Client: The target is a competence-damage inducible protein from Acholeplasma hippikon, possibly just one domain of it. The site is mostly helical, with adjoining loops and strands.

Target sequence: MKHLLAKLIEKNEKIAFAESITGGALSSQFIKNKNASKALDVSYIVYSNEKKIEVLGVDEKLIEKYTVVSEEVAYDMAKKLQMLTKVDLAVSTTGYASGNYELVCFVGIMYKSEIKVYKIVLDRKKSRIKNINFLTKEISKLLNQTIA

Starting antibody Fv, numbered sequentially along each chain: VH: DVQLQESGPSLVKPSQTLSLTCSVTGDSLTSERWSWIRKFPGNRLEYMGYVFSSGSADYNPSLKSRISITRDTSKNQYYLDLNSVTTEDTATYYCANDNLDYWGQGTLVTVSA VL: DIVLTQSPATLSVTPGNSVSLSCRASQSVRNFLHWYQQKSHESPRLLIKAASTLESGIPSRFSGSGSGTDFTLSINSVETEDFGMYFCQQSLRLIPTFGGGTKLEIK

Structure prediction before any mutation:
């Protein structure tokens, strides 16, 4: 996160987060860096389907058709976040870190006009906490690559 | 920046399938949803549908029984197939990105016997 | 689904005067409302995104306002290159819809 923040400040660019599976872990890691307030616009923790719709404006038909843990929902979360905040870098997460589901996180990354969705497979042998910590590290790498 | 270019026939007979290609340069299809829109002679715009990079698609309900949008990521192209056309399908057809901020030049397709 | 009604259908204006174009949604689209210009023989051009955000490269005489169901595109001191069609578009739903358009023509 430190390198990402330095690049955003250098470019005078802003970042926003829409976190579901990560529960605020990404924004928490980001704000631990000095001068984070120069680049961070807003972070939403949209843990329920209803709040993804109400707060972000995610199209509820996407959740019905593809389920909340999907490329389509991660894409729409990032797109709607960017449209609401007008930031240069919009980041979304949705996924399952434990339970009877496929353990996966979909990460939407919108940089300016380009959106990419990444799938990060999680380890069923690891605790929920360890999987979330792994996610914060992997997403940090993706963000640094995007702004590089 | 993204550039889009429509190609295909300018004349199609009634009851046939209208098939168009959009070639995308300056970005990979894997980054977005990719759209087809048409403009009728009376200046009415109609969003036809999209294909997502995974191949999943969704369509305007008015066209759902006749439309298919597909893609080929190796060619960086996506396609429109509109079945059983009538003269009411005469329009200028555009490809565009998901945010509708990058459009192709448009191609006029006339449906006539 | 979400119907966008634009008014007036045609607007005749002398260059130098200011105009306002209306777009009304059948239900709230929040700020997910965008404005496009289309001149003869050209593709639509995005002018305003998210109700009020001016797209890069668009002249500052264009502005947008409104939220929910009532939206306005304003052109301050119309220039001759501004004549053409203007469309609103909602992006709240997965399948967006367009307004019927307003034709801006010389008086």
């Amino acid at each position: 996160m430190k390198h990402l923040l330095a690049k955003l400040i250098e470019k005078n660019e802003k970042i926003a987060f829409a976190e579901s599976i990560t529960g605020g872990a990404l924004s928490s890691q980001f704000i631990k860096n000095k001068n984070a307030s120069k680049a961070l616009d807003v972070s939403y923790i949209v843990y329920s389907n209803e709040k993804k719709i109400e707060v972000l404006g995610v199209d509820e038909k996407l959740i019905e058709k593809y389920t909340v843990v999907s490329e389509e929902v991660a894409y729409d979360m990032a797109k709607k976040l960017q449209m609401l905040t007008k930031v240069d870098l919009a980041v979304s997460t949705t996924g399952y870190a434990s339970g009877n589901y496929e353990l996966v996180c979909f990460v939407g990354i919108m940089y300016k006009s380009e959106i990419k969705v990444y799938k990060i497979v999680l380890d069923r042998k690891k605790s929920r906490i360890k999987n979330i910590n792994f996610l914060t590290k992997e997403i940090s790498k993706l963000l640094n690559q995007t702004i590089a | 920046d993204v550039q889009l270019q429509e190609s295909g026939p300018s004349l199609v007979k009634p009851s046939q399938t209208l098939s168009l290609t959009c070639s995308v340069t300056g970005d990979s299809l894997t980054s977005e949803r990719w759209s087809w829109i048409r403009k009728f002679p009376g200046n009415r715009l109609e969003y036809m549908g999209y294909v997502f990079s995974s191949g999943s698609a969704d369509y305007n309900p008015s066209l759902k029984s006749r439309i298919s949008i597909t893609r080929d990521t190796s060619k960086n192209q996506y396609y429109l197939d509109l079945n059983s056309v009538t003269t009411e399908d005469t329009a200028t057809y555009y490809c565009a990105n998901d945010n509708l901020d990058y459009w192709g030049q448009g191609t006029l397709v006339t449906v006539s016997a | 689904d979400i119907v966008l009604t634009q008014s007036p259908a045609t607007l005749s204006v002398t260059p130098g005067n200011s105009v306002s174009l209306s777009c009304r949604a059948s239900q709230s689209v929040r700020n997910f409302l965008h404005w496009y210009q289309q001149k003869s023989h050209e593709s639509p051009r995005l002018l305003i995104k998210a109700a009020s955000t001016l797209e890069s490269g668009i002249p500052s005489r264009f502005s947008g306002s409104g939220s929910g169901t009532d939206f306005t595109l304003s052109i301050n001191s119309v220039e001759t290159e501004d004549f053409g069609m203007y469309f609103c578009q909602q992006s709240l739903r997965l399948i967006p819809t367009f307004g019927g358009g307003t034709k801006l023509e010389i008086k």

Consultant: The structures and outcomes here are all predictions, with no binding measurements behind them. Each trial is compared with the template, the best design so far. Binder residues are marked heavy or light; unmarked ones belong to the target.

Client: The first trial is heavy D27→N + heavy A57→P. What happens?

Consultant: Heavy D27 sits near the like-charged E114, and the heavy A57 backbone hydrogen-bonds to K65. The pair is expected to reduce affinity. The charge clash goes and proline keeps the backbone bond, but heavy S56 loses its hydrogen bond to E72, which may contribute.

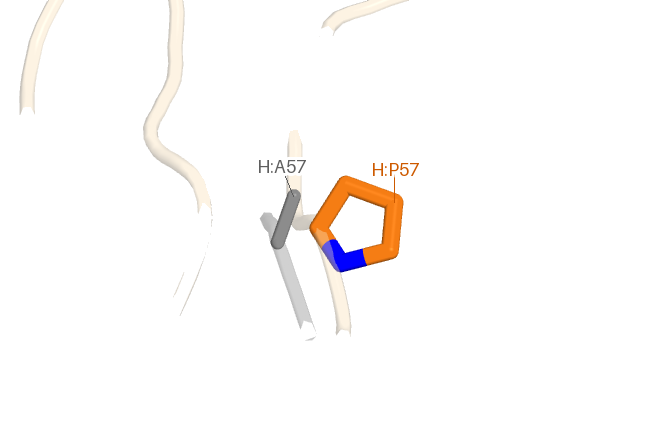
Heavy A57→P is shown with the old side chain gray and the new one orange; target residues, blue in close-ups, are too distant to appear. Throughout, dashed lines are the polar contacts of just the one model drawn; some don't hold up in repeat predictions, and the text doesn't count them.

Client: What about heavy F52→D + heavy D101→E?

Consultant: Heavy F52, in CDR-H2, rests against E71, E72 and Y75, while heavy D101 grazes S113. This is a far poorer predicted binder, with no reliable placement on the target. An aspartate facing two glutamates is plausibly repelled.

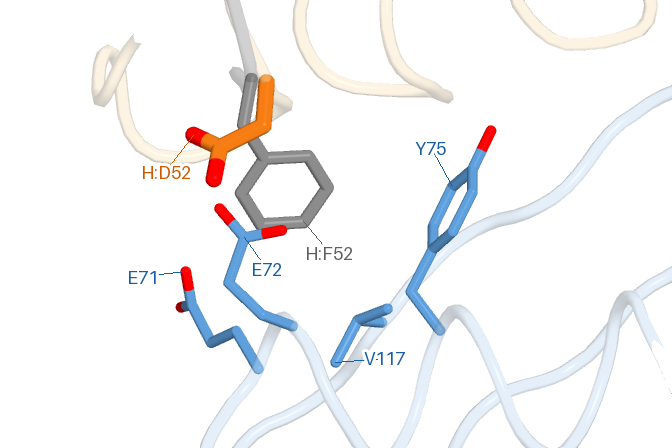
Heavy F52→D is overlaid on the template's pose beside E71, E72 and Y75.

Client: And heavy S31→G + light N31→W?

Consultant: Heavy S31 only brushes Y75, I115 and K116, as light N31 does M83 and L84. The mutations are expected to reduce affinity sharply, and the binding geometry becomes uncertain. Glycine may loosen CDR-H1, or tryptophan may crowd its neighbors.

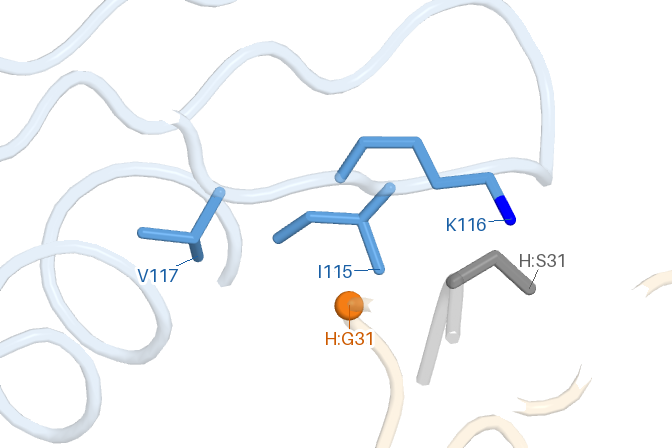
Heavy S31→G appears with I115, K116 and V117.

Client: How does heavy S56→W + heavy D58→Q fare?

Consultant: In CDR-H2, heavy S56 touches Y66 and hydrogen-bonds to E72, and heavy D58 forms a salt bridge with K65. A much weaker binder is expected. No dependable complex emerges, perhaps because of the added bulk or the lost charge pair.

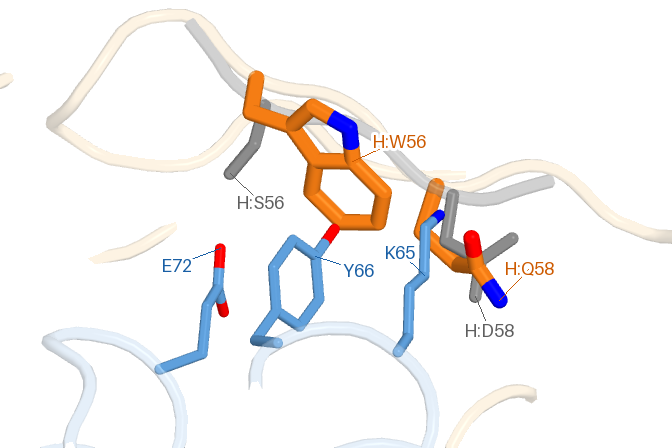
Heavy S56→W + heavy D58→Q is overlaid on the template's pose near K65, Y66 and E72.

Client: What comes of heavy R33→Y + heavy Y102→H + light L92→M?

Consultant: Heavy R33 forms salt bridges with E72 and D76 and lies against Y75, near the like-charged K79. Heavy Y102 has no lasting contact, and the light L92 backbone bonds to K80. The variant is a far poorer predicted binder and cannot be placed reliably. Losing the salt bridges might matter, but the three effects cannot be separated.

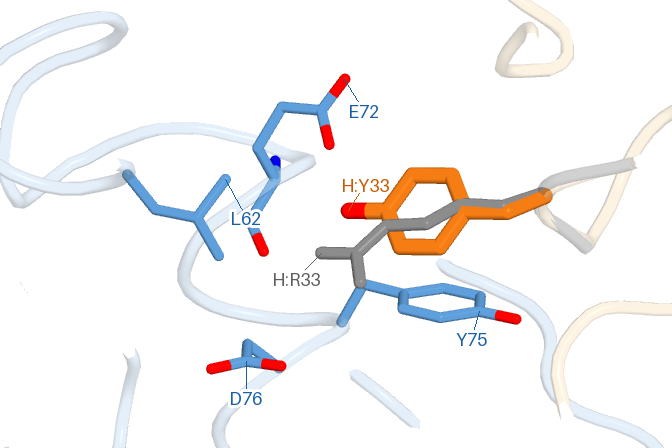
Heavy R33→Y is overlaid on the template's pose by E72, Y75 and D76.

Client: What about heavy E32→S + heavy F52→K?

Consultant: Heavy E32 skims Y75, S113 and I115, and heavy F52 lies on E71, E72 and Y75. This pair is expected to enhance affinity and becomes the template. Heavy K52 forms a salt bridge with E72 and a hydrogen bond to Y66. Heavy D58 also bonds to Y66, and light R93 pairs with D59. Together with the aspartate trial, this suggests the acidic patch prefers a positive partner, though neither trial changes that position alone.

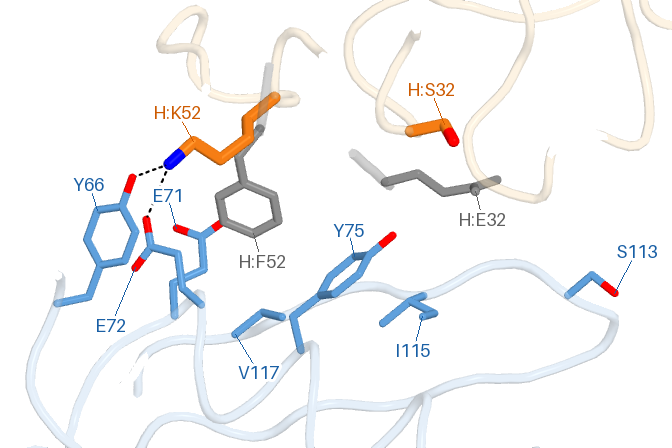
Heavy E32→S + heavy F52→K is shown with Y66, E71, E72, Y75 and I115.

Client: And light H34→V + light L94→A?

Consultant: Light H34 just reaches M83. Light L94, in CDR-L3, touches L62 and bonds to D59 through its backbone. Predicted affinity is essentially unchanged, so the template stays. Alanine keeps both contacts, which suggests they do not require a full leucine.

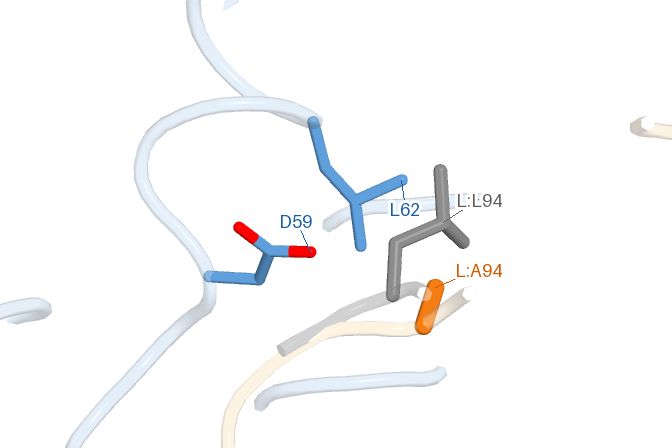
Light L94→A appears beside D59 and L62.

Client: What does heavy L29→S + heavy A57→P do?

Consultant: Neither residue has a steady target contact in this template. The result is a better predicted binder, and both mutations carry forward. The new residues make no steady contact either, and heavy K52 loses its bond to Y66, so contacts do not explain the gain. Since the same proline features in the first trial's loss, its partner mutation or the background may matter.

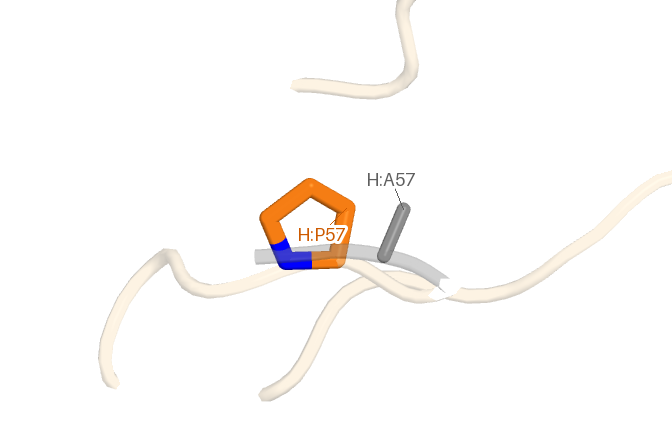
Heavy A57→P is shown with no target residue near enough to draw.

Client: How about heavy D98→N + light L94→Y?

Consultant: Heavy D98, in CDR-H3, hydrogen-bonds to Y75, and light L94 still meets D59 and L62. This is expected to be a much weaker binder. Yet those contacts all survive, leaving the drop unexplained. The missing negative charge and the larger ring are both candidates.

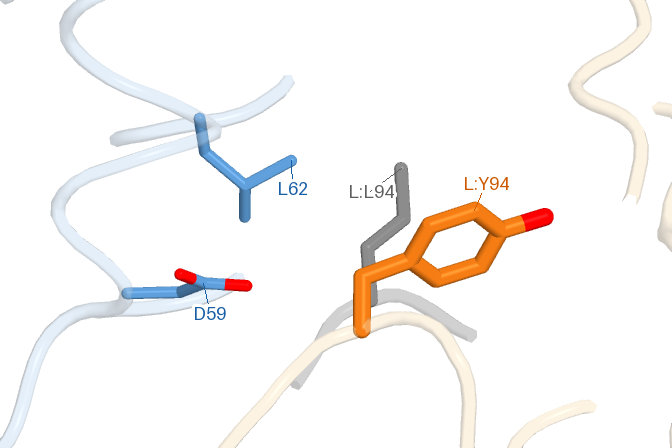
Light L94→Y appears with D59 and L62.

Client: And at the same positions, heavy D98→I + light L94→I?

Consultant: Starting from the same contacts with Y75, D59 and L62, these mutations are expected to reduce affinity greatly. No trustworthy pose results. Isoleucine's side chain cannot hydrogen-bond to Y75, and its branching might strain either loop.

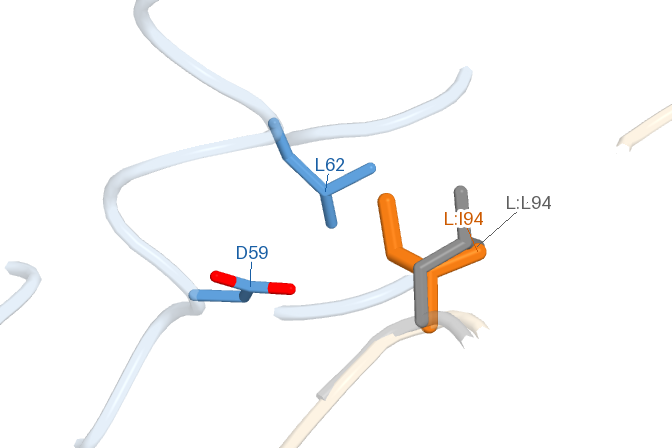
Light L94→I is overlaid on the template's pose next to D59 and L62.

Client: What happens with heavy R33→L + heavy D58→N + light L92→Y?

Consultant: Heavy R33 now only leans on Y75, heavy D58 engages K65 and Y66, and the light L92 backbone bonds to K80. The design is a far poorer predicted binder, without a settled orientation. Removing the charge that pairs with K65 is again a possible cause.

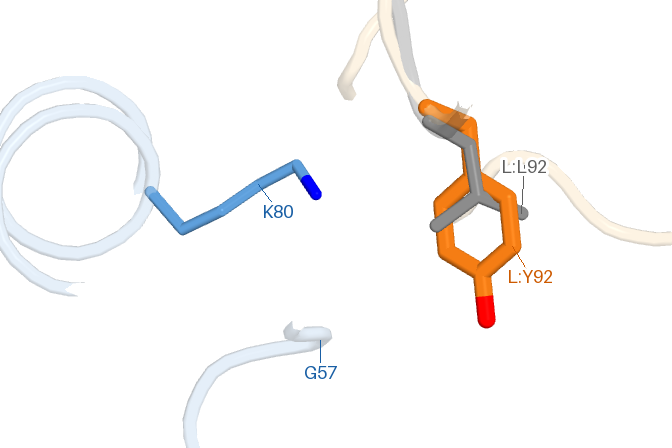
Light L92→Y is overlaid on the template's pose near G57 and K80.

Client: What about heavy R33→F + heavy N99→L + light R30→W?

Consultant: Heavy R33 leans on Y75. The others hydrogen-bond to target backbone, heavy N99 at S113 and light R30, in CDR-L1, at E54 and V55. This is expected to be a stronger binder and becomes the template. Heavy F33 keeps the Y75 contact, heavy L99 nestles against K79 and I115, and light W30 spreads across E54, V55, L56, G57 and L84. Burying nonpolar surface probably pays more here than hydrogen bonds that compete with water, although the credit belongs to the set.

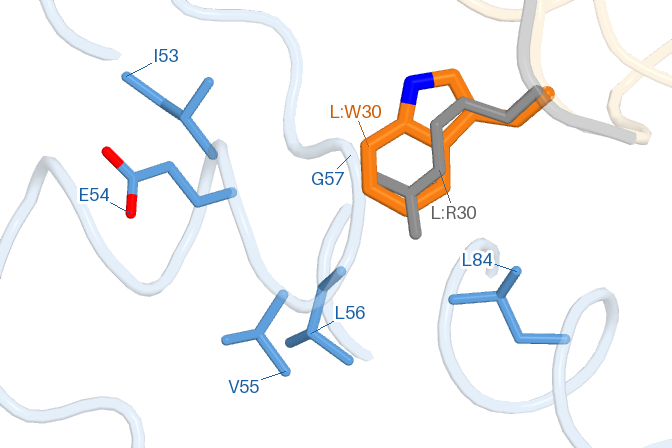
Light R30→W is shown with I53 through G57 and L84.

Client: And heavy S29→I + light W30→R?

Consultant: Heavy S29 hardly reaches K116, while light W30 covers the patch just described. The pair is expected to reduce affinity substantially. Heavy I29 has no steady contact, and arginine trades the ring's packing for bonds to the backbone of I53, E54 and V55. That supports a role for tryptophan, but heavy T30 and heavy S32 also lose packing, so CDR-H1 may share the blame.

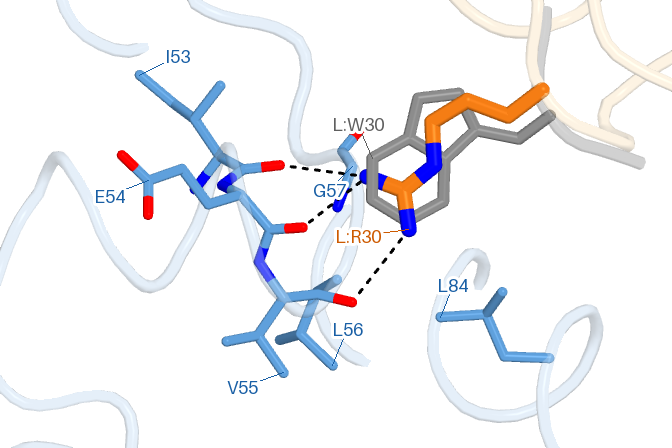
Light W30→R is shown with I53 through G57 and L84.

Client: How does heavy F33→Y + heavy D58→N + light T53→R fare?

Consultant: Heavy F33 touches Y75, heavy D58 holds K65 and Y66, and light T53 hydrogen-bonds to K86. A much weaker binder is expected, and its placement is uncertain. Asparagine cannot keep the salt bridge, arginine may repel K86, and the added hydroxyl may fit poorly.

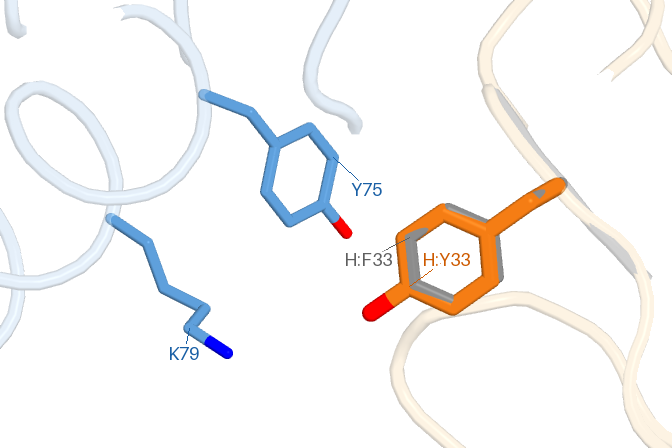
Heavy F33→Y is overlaid on the template's pose by Y75 and K79.

Client: What comes of heavy S54→Y + heavy D58→V + heavy D98→I?

Consultant: Heavy S54 has no regular contact, heavy D58 bonds to K65 and Y66, and heavy D98 to Y75. This is a far poorer predicted binder. Heavy Y54 reaches E71 and K119, but heavy V58 merely grazes Y66 and E72, and heavy I98 touches Y75 without a hydrogen bond. The new packing apparently cannot repay the lost polar contacts.

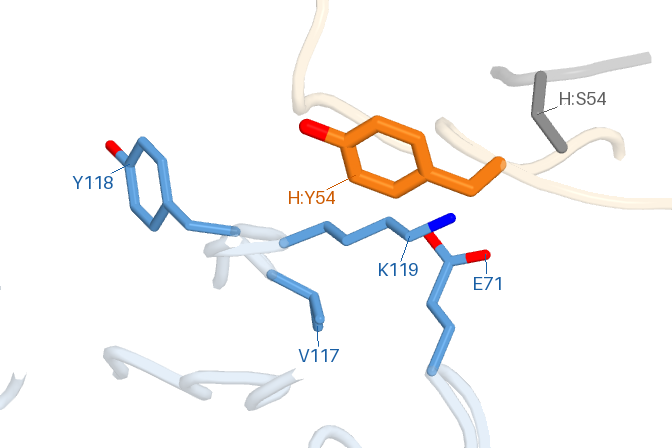
Heavy S54→Y appears with E71, V117, Y118 and K119.

Client: Which design is best overall?

Consultant: It is the template carrying heavy L29→S + heavy E32→S + heavy R33→F + heavy F52→K + heavy A57→P + heavy N99→L + light R30→W, a far better predicted binder than the start.

Final sequence: VH: DVQLQESGPSLVKPSQTLSLTCSVTGDSSTSSFWSWIRKFPGNRLEYMGYVKSSGSPDYNPSLKSRISITRDTSKNQYYLDLNSVTTEDTATYYCANDLLDYWGQGTLVTVSA VL: DIVLTQSPATLSVTPGNSVSLSCRASQSVWNFLHWYQQKSHESPRLLIKAASTLESGIPSRFSGSGSGTDFTLSINSVETEDFGMYFCQQSLRLIPTFGGGTKLEIK

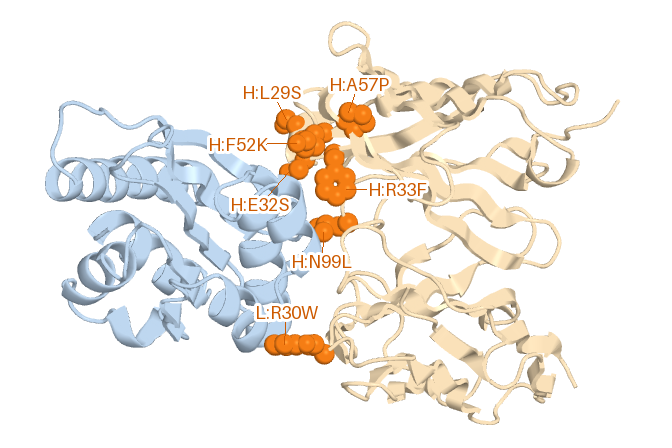
The final complex has the target pale blue and the binder pale orange, with side chains that differ from the start as orange spheres.

Client: So what does this target want from a binder?

Consultant: The predictions favor matched charges in CDR-H2: lysine at heavy 52 facing E72, and aspartate at heavy 58 facing K65 and Y66. Around Y75, they favor aspartate at heavy 98 and accommodate phenylalanine at heavy 33. They also favor nonpolar packing, with leucine at heavy 99 against K79 and I115, and tryptophan at light 30 over E54 through G57. Light F32 covers M83 and L84, light R93 pairs with D59, and light L92 and light L94 supply backbone bonds.

They disfavor designs that put an acid at heavy 52, remove the charge at heavy 58 or heavy 98, or return light 30 to arginine. Every trial combines mutations, so each single-position preference remains an inference.